# Nanobody variants against ribosomal protein bS6

The target was the small ribosomal subunit protein bS6 from an unclassified Nitrospirota bacterium: MPQLYESLFILRPSLADEDIPKMLDKVKATVERAGGTVEHLSNWGKRKLAYEIKQEKKGIYVQLNYRGNGAVVAELERLFRLDDAALKYLTVKVEDNKLPPAATEHAKEPEHGGVQ

The starting binder was a 126-residue nanobody: QVQLQESGGGLVQAGGSLRLSCAASGRPVSTLAMGWYRQAPGKEREFVATINRGGRTEYADSVKGRFTISRDNAKNTVYLQMNSLKPEDTAVYYCAATPGIGSLELLRHPIAYDYWGQGTQVTVSS

A model of the two together, with the target as the first chain:
């Protein structure tokens, strides 16, 4: 299976309610155009930052799981670097669990990092 | 709103053990991912251990086999059992928590956590 990635990105708290879903759609479309597959997106909501970023004390945290390769990650992170709405981001590789050899087309679905 | 209070720090000789506690209030620990971080003077805060909502754990390489994170839902508390302590383990230890759902790999990073305790000092003398 392609490599599983997880990105956490922080959006400006001043984004209008209607602009948040537009930004999320743009993020998902960027992954898909680059040849990746979005598996899950979770809006964690507006949260206090541990320190100010670009004079903001809060941000909208969004968590995204997707599969692809380094080119997919590069395109997504390019979006975050170029879009003023994005304050900060972090991308990590998520290692697949040690699965039994292909005994059952039963690779576990990555629904939640630590829940079953 | 979640509040976290660490306890159990102190002075111990190398090779000794301590058990840190992180009591949570405002929310059941079963609904949180929780972790331990440490900061020595003049250094950046570093990851020690995390336990996700499902009870899966992850450790920094430097503490694997010596430290154990665990959770007691009835006491609403997370523990860090620290064995075979070394002078290099000397630091202020912080408990952190988030209701956000993320991978164990994401939970190694402080950005993932919303709530932080005030810290407890651990000093390991040689």
């Amino acid at each position: 299976m392609p490599q599983l990635y997880e990105s956490l990105f922080i959006l400006r708290p001043s984004l209008a309610d209607e602009d948040i879903p537009k930004m999320l759609d743009k993020v998902k479309a960027t992954v898909e155009r680059a040849g990746g597959t979005v598996e899950h997106l979770s809006n964690w909501g507006k949260r206090k930052l541990a320190y100010e970023i670009k004079q903001e004390k809060k941000g909208i945290y969004v968590q995204l799981n997707y599969r692809g390769n380094g080119a997919v990650v590069a395109e997504l992170e390019r979006l975050f670097r170029l879009d003023d709405a994005a304050l900060k981001y972090l991308t990590v590789k998520v290692e697949d669990n040690k699965l039994p050899p292909a005994a059952t087309e039963h690779a576990k679905e990555p629904e939640h990092g630590g829940v079953q | 709103q979640v509040q976290l209070q660490e306890s159990g720090g102190g002075l111990v000789q190398a090779g000794g053990s301590l058990r840190l506690s992180c009591a949570a209030s405002g929310r059941p620990v079963s609904t949180l991912a929780m972790g331990w971080y440490r900061q020595a003077p003049g250094k950046e805060r570093e990851f020690v251990a995390t336990i996700n909502r499902g009870g899966r754990t992850e450790y920094a390489d430097s503490v694997k086999g010596r430290f154990t994170i665990s959770r007691d839902n009835a006491k609403n508390t997370v523990y860090l059992q620290m064995n075979s302590l070394k002078p290099e383990d000397t630091a202020v230890y912080y408990c952190a928590a988030t209701p956000g759902i993320g991978s164990l790999e994401l939970l190694r990073h402080p950005i993932a956590y919303d709530y932080w305790g005030q810290g407890t000092q651990v000093t390991v003398s040689s």

The site lay across the target's β-strands, where hydrophobic Leu8, Ile10, Trp44, Leu90 and Val92 sat among charged Glu6, Arg47 and Lys88. The nanobody met this surface through CDR3, its third binding loop. Residues are numbered sequentially along each chain, without an antibody numbering scheme.

All structures and outcomes here were computed, not measured, and real binding may differ. Each design was compared with the parent sequence, meaning the best one up to that point.

## Ile111Pro

For Ile111Pro, the model expected binding to fall sharply. In CDR3, Ile111 had rested against target Leu8, Ile10, Lys88 and Leu90, whereas the variant could not be placed reliably. Proline has less reach and restricts the backbone, and either could have spoiled the fit to this largely hydrophobic patch.

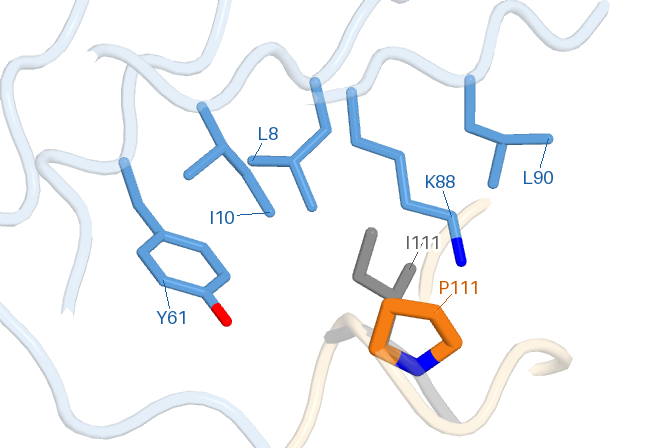
Ile111Pro is overlaid on the parent's pose, with the old side chain gray, the new one orange, and target Leu8, Ile10, Tyr61, Lys88 and Leu90 blue. The close-ups each come from a single predicted structure, whose polar contacts are dashed; a bond that most other predictions lack is treated as absent in the text.

## Glu105Lys

Introducing Glu105Lys greatly decreased predicted affinity. The CDR3 glutamate had lain against target Val92, and with lysine no dependable binding arrangement emerged. That nonpolar contact alone did not explain why reversing the charge cost so much.

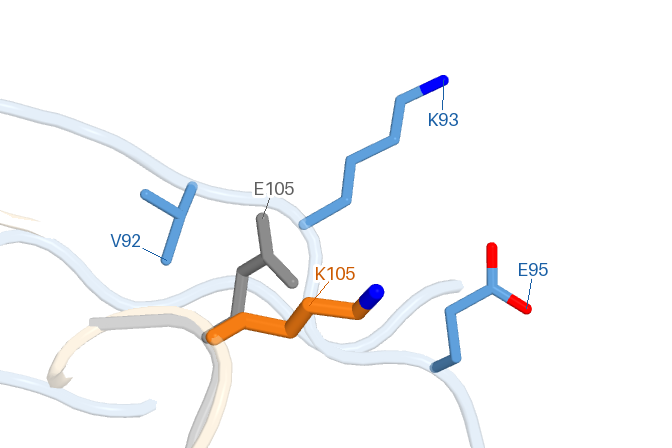
Glu105Lys is overlaid on the parent's pose beside target Val92, Lys93 and Glu95.

## Asn52His + Gly100Pro

Compared with the parent sequence, Asn52His + Gly100Pro produced looser predicted binding. Position 52 in CDR2 made no consistent contact either way, while proline in CDR3 lost glycine's light touch on target Trp44 and Arg47. The binder shifted, bringing its Ile101 against Trp44. Proline may have reshaped the loop, but the edits were not tested separately.

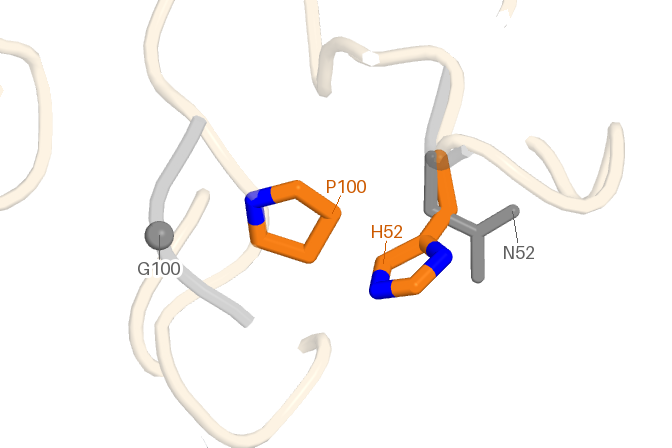
Asn52His + Gly100Pro is shown with the parent overlaid on the new pose and no target residue near enough to draw.

## Arg56Ser

For Arg56Ser, binding was expected to hold about level. Arg56 in CDR2 had only grazed target Asn97; serine made no lasting contact, and the binder shifted. The long, charged side chain apparently contributed little in this parent, which was kept.

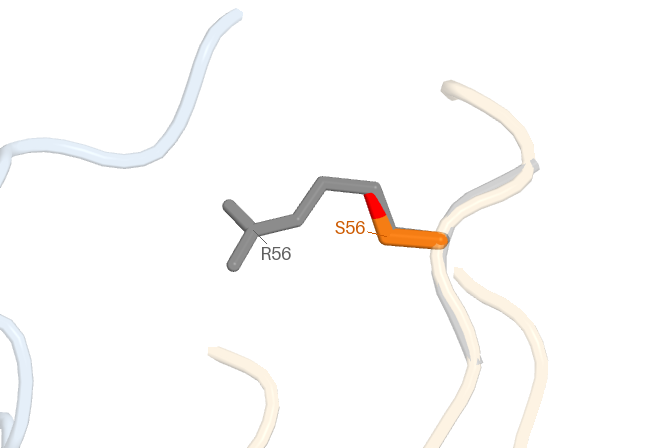
Arg56Ser is shown with the parent overlaid on the new pose and no target residue within drawing range.

## Ile101Lys

Introducing Ile101Lys left predicted affinity essentially unchanged. This CDR3 isoleucine had brushed target Trp44 and Gln63, and lysine still brushed Trp44 in an altered pose. Such light contact may have left room for a charge. The edit was not carried forward.

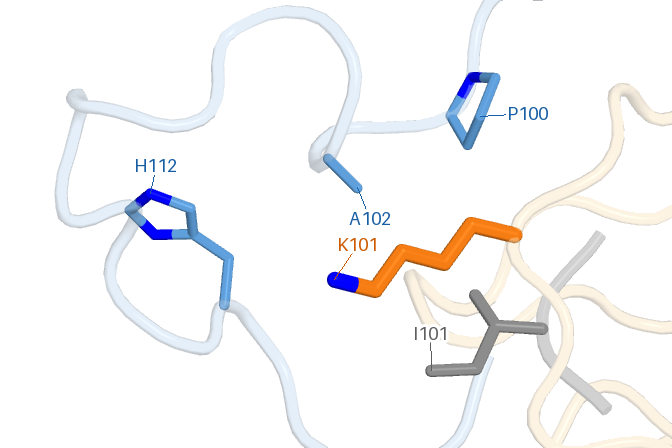
Ile101Lys appears with target Pro100, Ala102 and His112.

## Ala112Arg

Against the parent sequence, Ala112Arg gave much looser modelled binding. The small CDR3 alanine had sat just within reach of target Leu8 and Trp44, and the variant had no trustworthy placement. A long, charged side chain was probably hard to accommodate beside these hydrophobic residues.

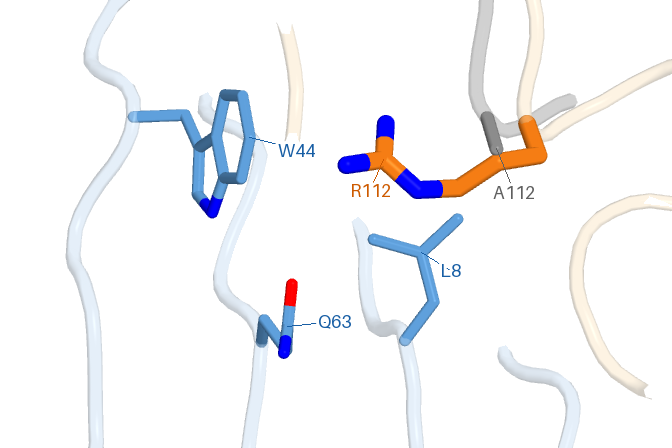
Ala112Arg appears with target Leu8, Trp44 and Gln63.

## Gly100Lys + Leu106Val

For Gly100Lys + Leu106Val, the model expected a steep fall in binding. In CDR3, Gly100 had skimmed target Trp44 and Arg47, while Leu106 had pressed against target Glu6 and Leu8. The new complex was too uncertain to interpret. Lysine may have repelled Arg47, or the shorter valine may have left a gap.

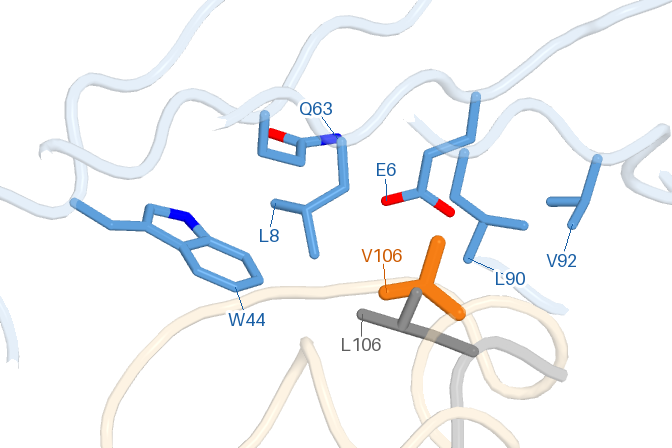
Leu106Val appears with target Glu6, Leu8, Trp44, Gln63, Leu90 and Val92.

## Ser103Arg

Introducing Ser103Arg greatly reduced computed affinity. Ser103 in CDR3 had hydrogen-bonded to target Glu6 through both backbone and side chain, and had nestled against target Val94. The variant found no convincing pose. Although arginine can pair with glutamate, the geometry here seemed to suit a small hydroxyl group.

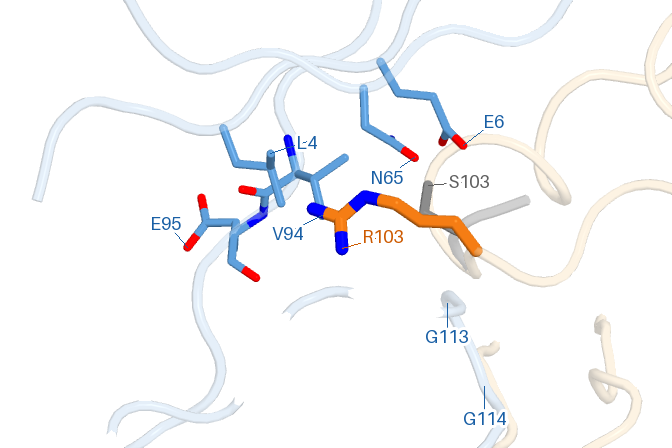
Ser103Arg is overlaid on the parent's pose near target Leu4, Glu6, Asn65, Val94 and Glu95.

## Asn52Leu + Ser103Phe

Relative to the parent sequence, Asn52Leu + Ser103Phe produced far looser predicted binding. The variant's position on the target was unresolved. Asn52 in CDR2 had no regular partner, whereas phenylalanine removed the CDR3 hydroxyl that had bonded to target Glu6. Ser103Phe was thus the likelier cause, though it was not isolated.

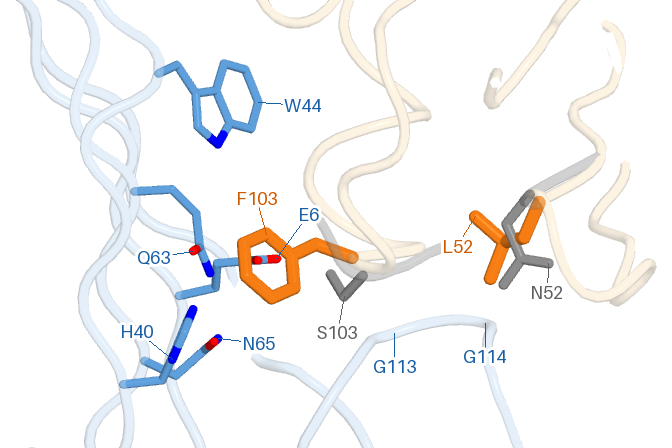
Asn52Leu + Ser103Phe is overlaid on the parent's pose near target Glu6, His40, Trp44, Gln63 and Asn65.

## Leu106Tyr

For Leu106Tyr, binding was expected to drop sharply. The CDR3 leucine had fitted against target Glu6 and Leu8, but the model could not settle on a complex with tyrosine. Its larger, rigid ring and polar tip may not have suited the available space.

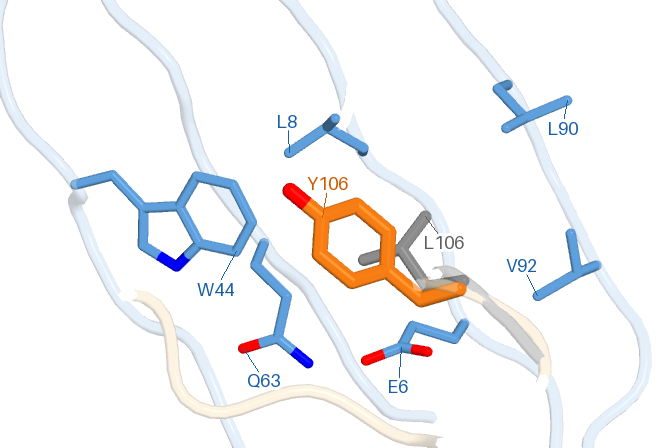
Leu106Tyr is overlaid on the parent's pose among target Glu6, Leu8, Trp44, Gln63, Leu90 and Val92.

## His109Val

Introducing His109Val caused a large loss of predicted affinity. His109 in CDR3 had leaned on target Leu90, and the variant lacked a reliable pose. Valine is more hydrophobic, but its short, branched shape may have been a poor substitute for a flat ring.

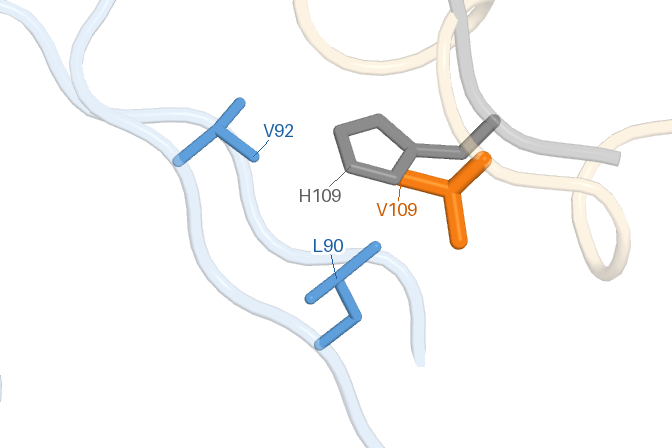
His109Val appears with target Leu90 and Val92.

## Gly54Ala

Compared with the parent sequence, Gly54Ala gave looser modelled binding. Neither residue at this CDR2 position consistently touched the target. The binder moved: its Arg56 formed a salt bridge with target Asp96, and its Ile101 and Glu105 met target Ala102 and Val94, respectively. These gains did not explain the decline.

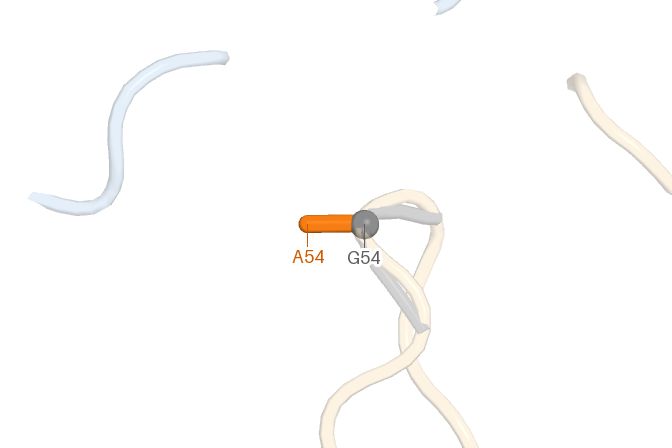
Gly54Ala is shown with the parent overlaid on the new pose and no target residue close enough to include.

## Gly100Ile + Ser103Asn

For Gly100Ile + Ser103Asn, the model expected binding to fall a long way. No credible complex emerged from these CDR3 edits. Isoleucine added bulk where glycine had grazed target Trp44 and Arg47, and asparagine, though polar, may have missed serine's hydrogen-bond geometry with target Glu6. Either could have been responsible, and the starting binder remained the parent sequence.

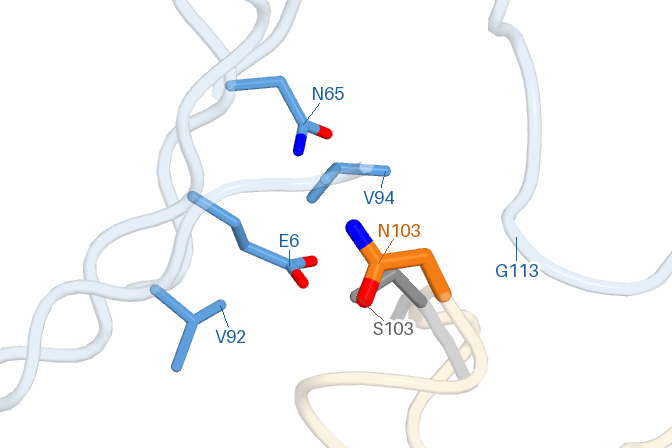
Ser103Asn is overlaid on the parent's pose near target Glu6, Asn65, Val92 and Val94.

## Gly100Glu

Introducing Gly100Glu increased predicted affinity. Where the CDR3 glycine had scarcely reached target Trp44 and Arg47, glutamate lay against both and formed a salt bridge with Arg47. It plausibly suited this spot by offering methylene groups for packing and a carboxylate for the positive charge. This design became the parent sequence.

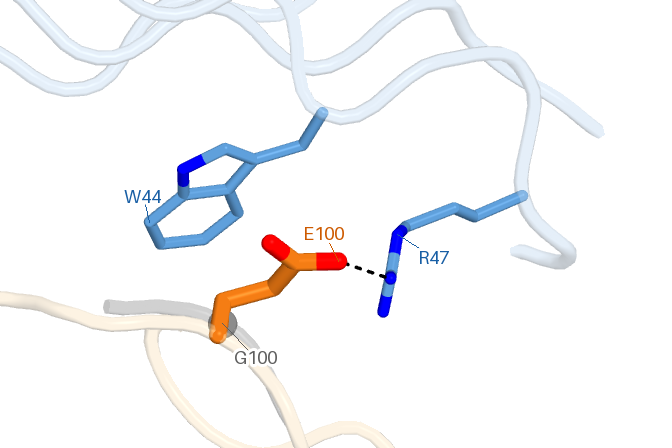
Gly100Glu is shown beside target Trp44 and Arg47, with the earlier binder overlaid on the new pose.

## Asp114Gln

Against the new parent sequence, Asp114Gln produced much tighter predicted binding. This CDR3 position stayed against target Arg47 but exchanged a salt bridge for a hydrogen bond. With binder Glu100 already pairing with that arginine, a longer, neutral partner may have fitted better.

Other contacts changed too. Binder Glu105 gained packing with target Val94 and Glu95 and a hydrogen bond to the Glu95 backbone. Binder Glu58 and Glu105 lost salt bridges to target Lys98, and binder Arg56 lost its hydrogen bond to the backbone of target Asn97. The edit was carried forward alongside Gly100Glu.

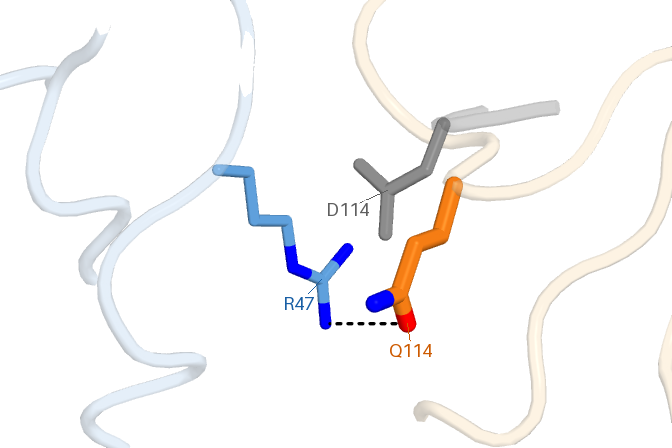
Asp114Gln appears with target Arg47.

## Glu105Arg

For Glu105Arg, binding was expected to fall. Arginine removed a close approach of like charges between CDR3 and target Glu95, kept contact with target Val92 and bonded to the backbone of target Lys93. However, it gave up the packing with Val94 and Glu95 and the hydrogen bond to the Glu95 backbone.

As the binder shifted, its Thr31, Arg53 and Glu100 gained contacts with target Ala103, Pro100 and Gln63, respectively. Binder Ile101 left Pro100, and target Arg47 lost its packing with Glu100 and its hydrogen bond to binder Gln114. The losses seemingly outweighed the gains, and Glu105 stayed.

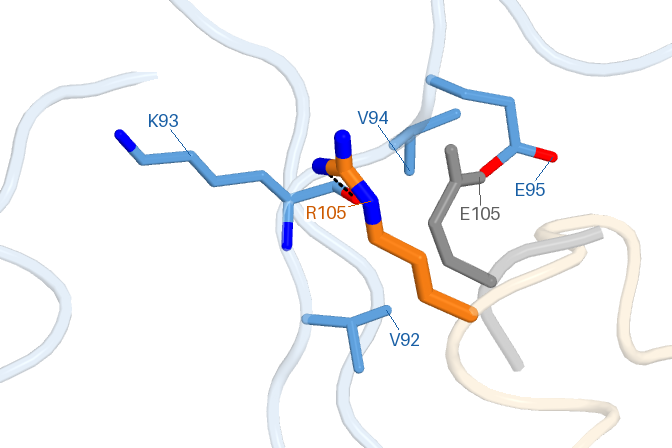
Glu105Arg appears with target Val92, Lys93, Val94 and Glu95.

## Pro28Ser + Glu100Ala

Introducing Pro28Ser + Glu100Ala greatly decreased modelled affinity. Position 28 in CDR1 had no stable contact before or after. Alanine in CDR3 still met target Trp44 but lost the packing and salt bridge with target Arg47. Binder Ile101 gained a backbone hydrogen bond to target Gln63 and parted from target Pro100. Losing the Arg47 pairing was the likeliest cause, although Pro28Ser could have contributed.

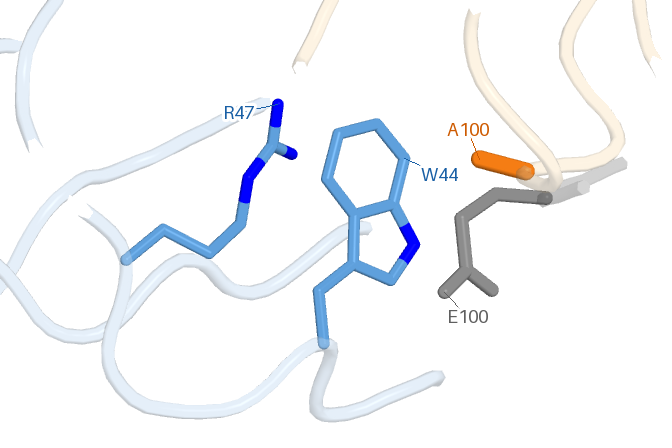
Glu100Ala appears with target Trp44 and Arg47.

## Thr98Val + Ala112Val

Compared with the parent sequence, Thr98Val + Ala112Val produced tighter predicted binding. In this parent's CDR3, Thr98 had only brushed target Arg47, and valine brushed target Trp44 as well. Val112 settled against Trp44, where alanine had made only glancing contact with it and target Leu8.

Binder Ile101 gained a backbone hydrogen bond to target Gln63. Binder Leu106 and Ile111 left Leu8 and gained target Leu90 and Tyr51, respectively, while binder Glu100 lost its packing with Arg47 but kept the salt bridge. Modest hydrophobic additions around Trp44 may have helped, though neither edit could be credited alone. Both were kept.

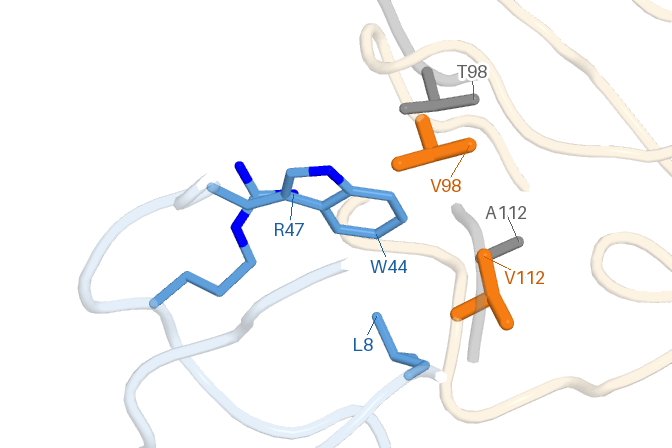
Thr98Val + Ala112Val appears with target Leu8, Trp44 and Arg47.

## What the predictions favored

The best design carried Thr98Val + Gly100Glu + Ala112Val + Asp114Gln and was predicted to bind far better than the start: QVQLQESGGGLVQAGGSLRLSCAASGRPVSTLAMGWYRQAPGKEREFVATINRGGRTEYADSVKGRFTISRDNAKNTVYLQMNSLKPEDTAVYYCAAVPEIGSLELLRHPIVYQYWGQGTQVTVSS

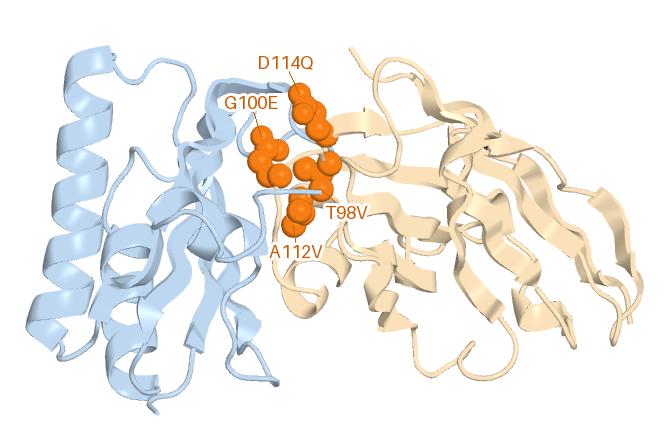
The final complex shows the target in pale blue and the binder in pale orange, with the side chains of Thr98Val + Gly100Glu + Ala112Val + Asp114Gln as orange spheres.

The predictions favored an interface carried by CDR3. Around target Arg47, they preferred glutamate at binder position 100 for a salt bridge and neutral glutamine at 114 for a hydrogen bond. Near target Trp44, they preferred compact valines at 98 and 112, tested only together. They also favored keeping binder Ser103 to hydrogen-bond with target Glu6, binder Glu105 along target Val92 and Glu95, and binder Leu106, His109 and Ile111 as well-shaped partners for the surface around target Leu90.

The edits to avoid, according to the model, were larger residues at binder position 103, positive charges at 105 or 112, tyrosine at 106, valine at 109, proline at 111 and, despite its lack of consistent contact, alanine at 54.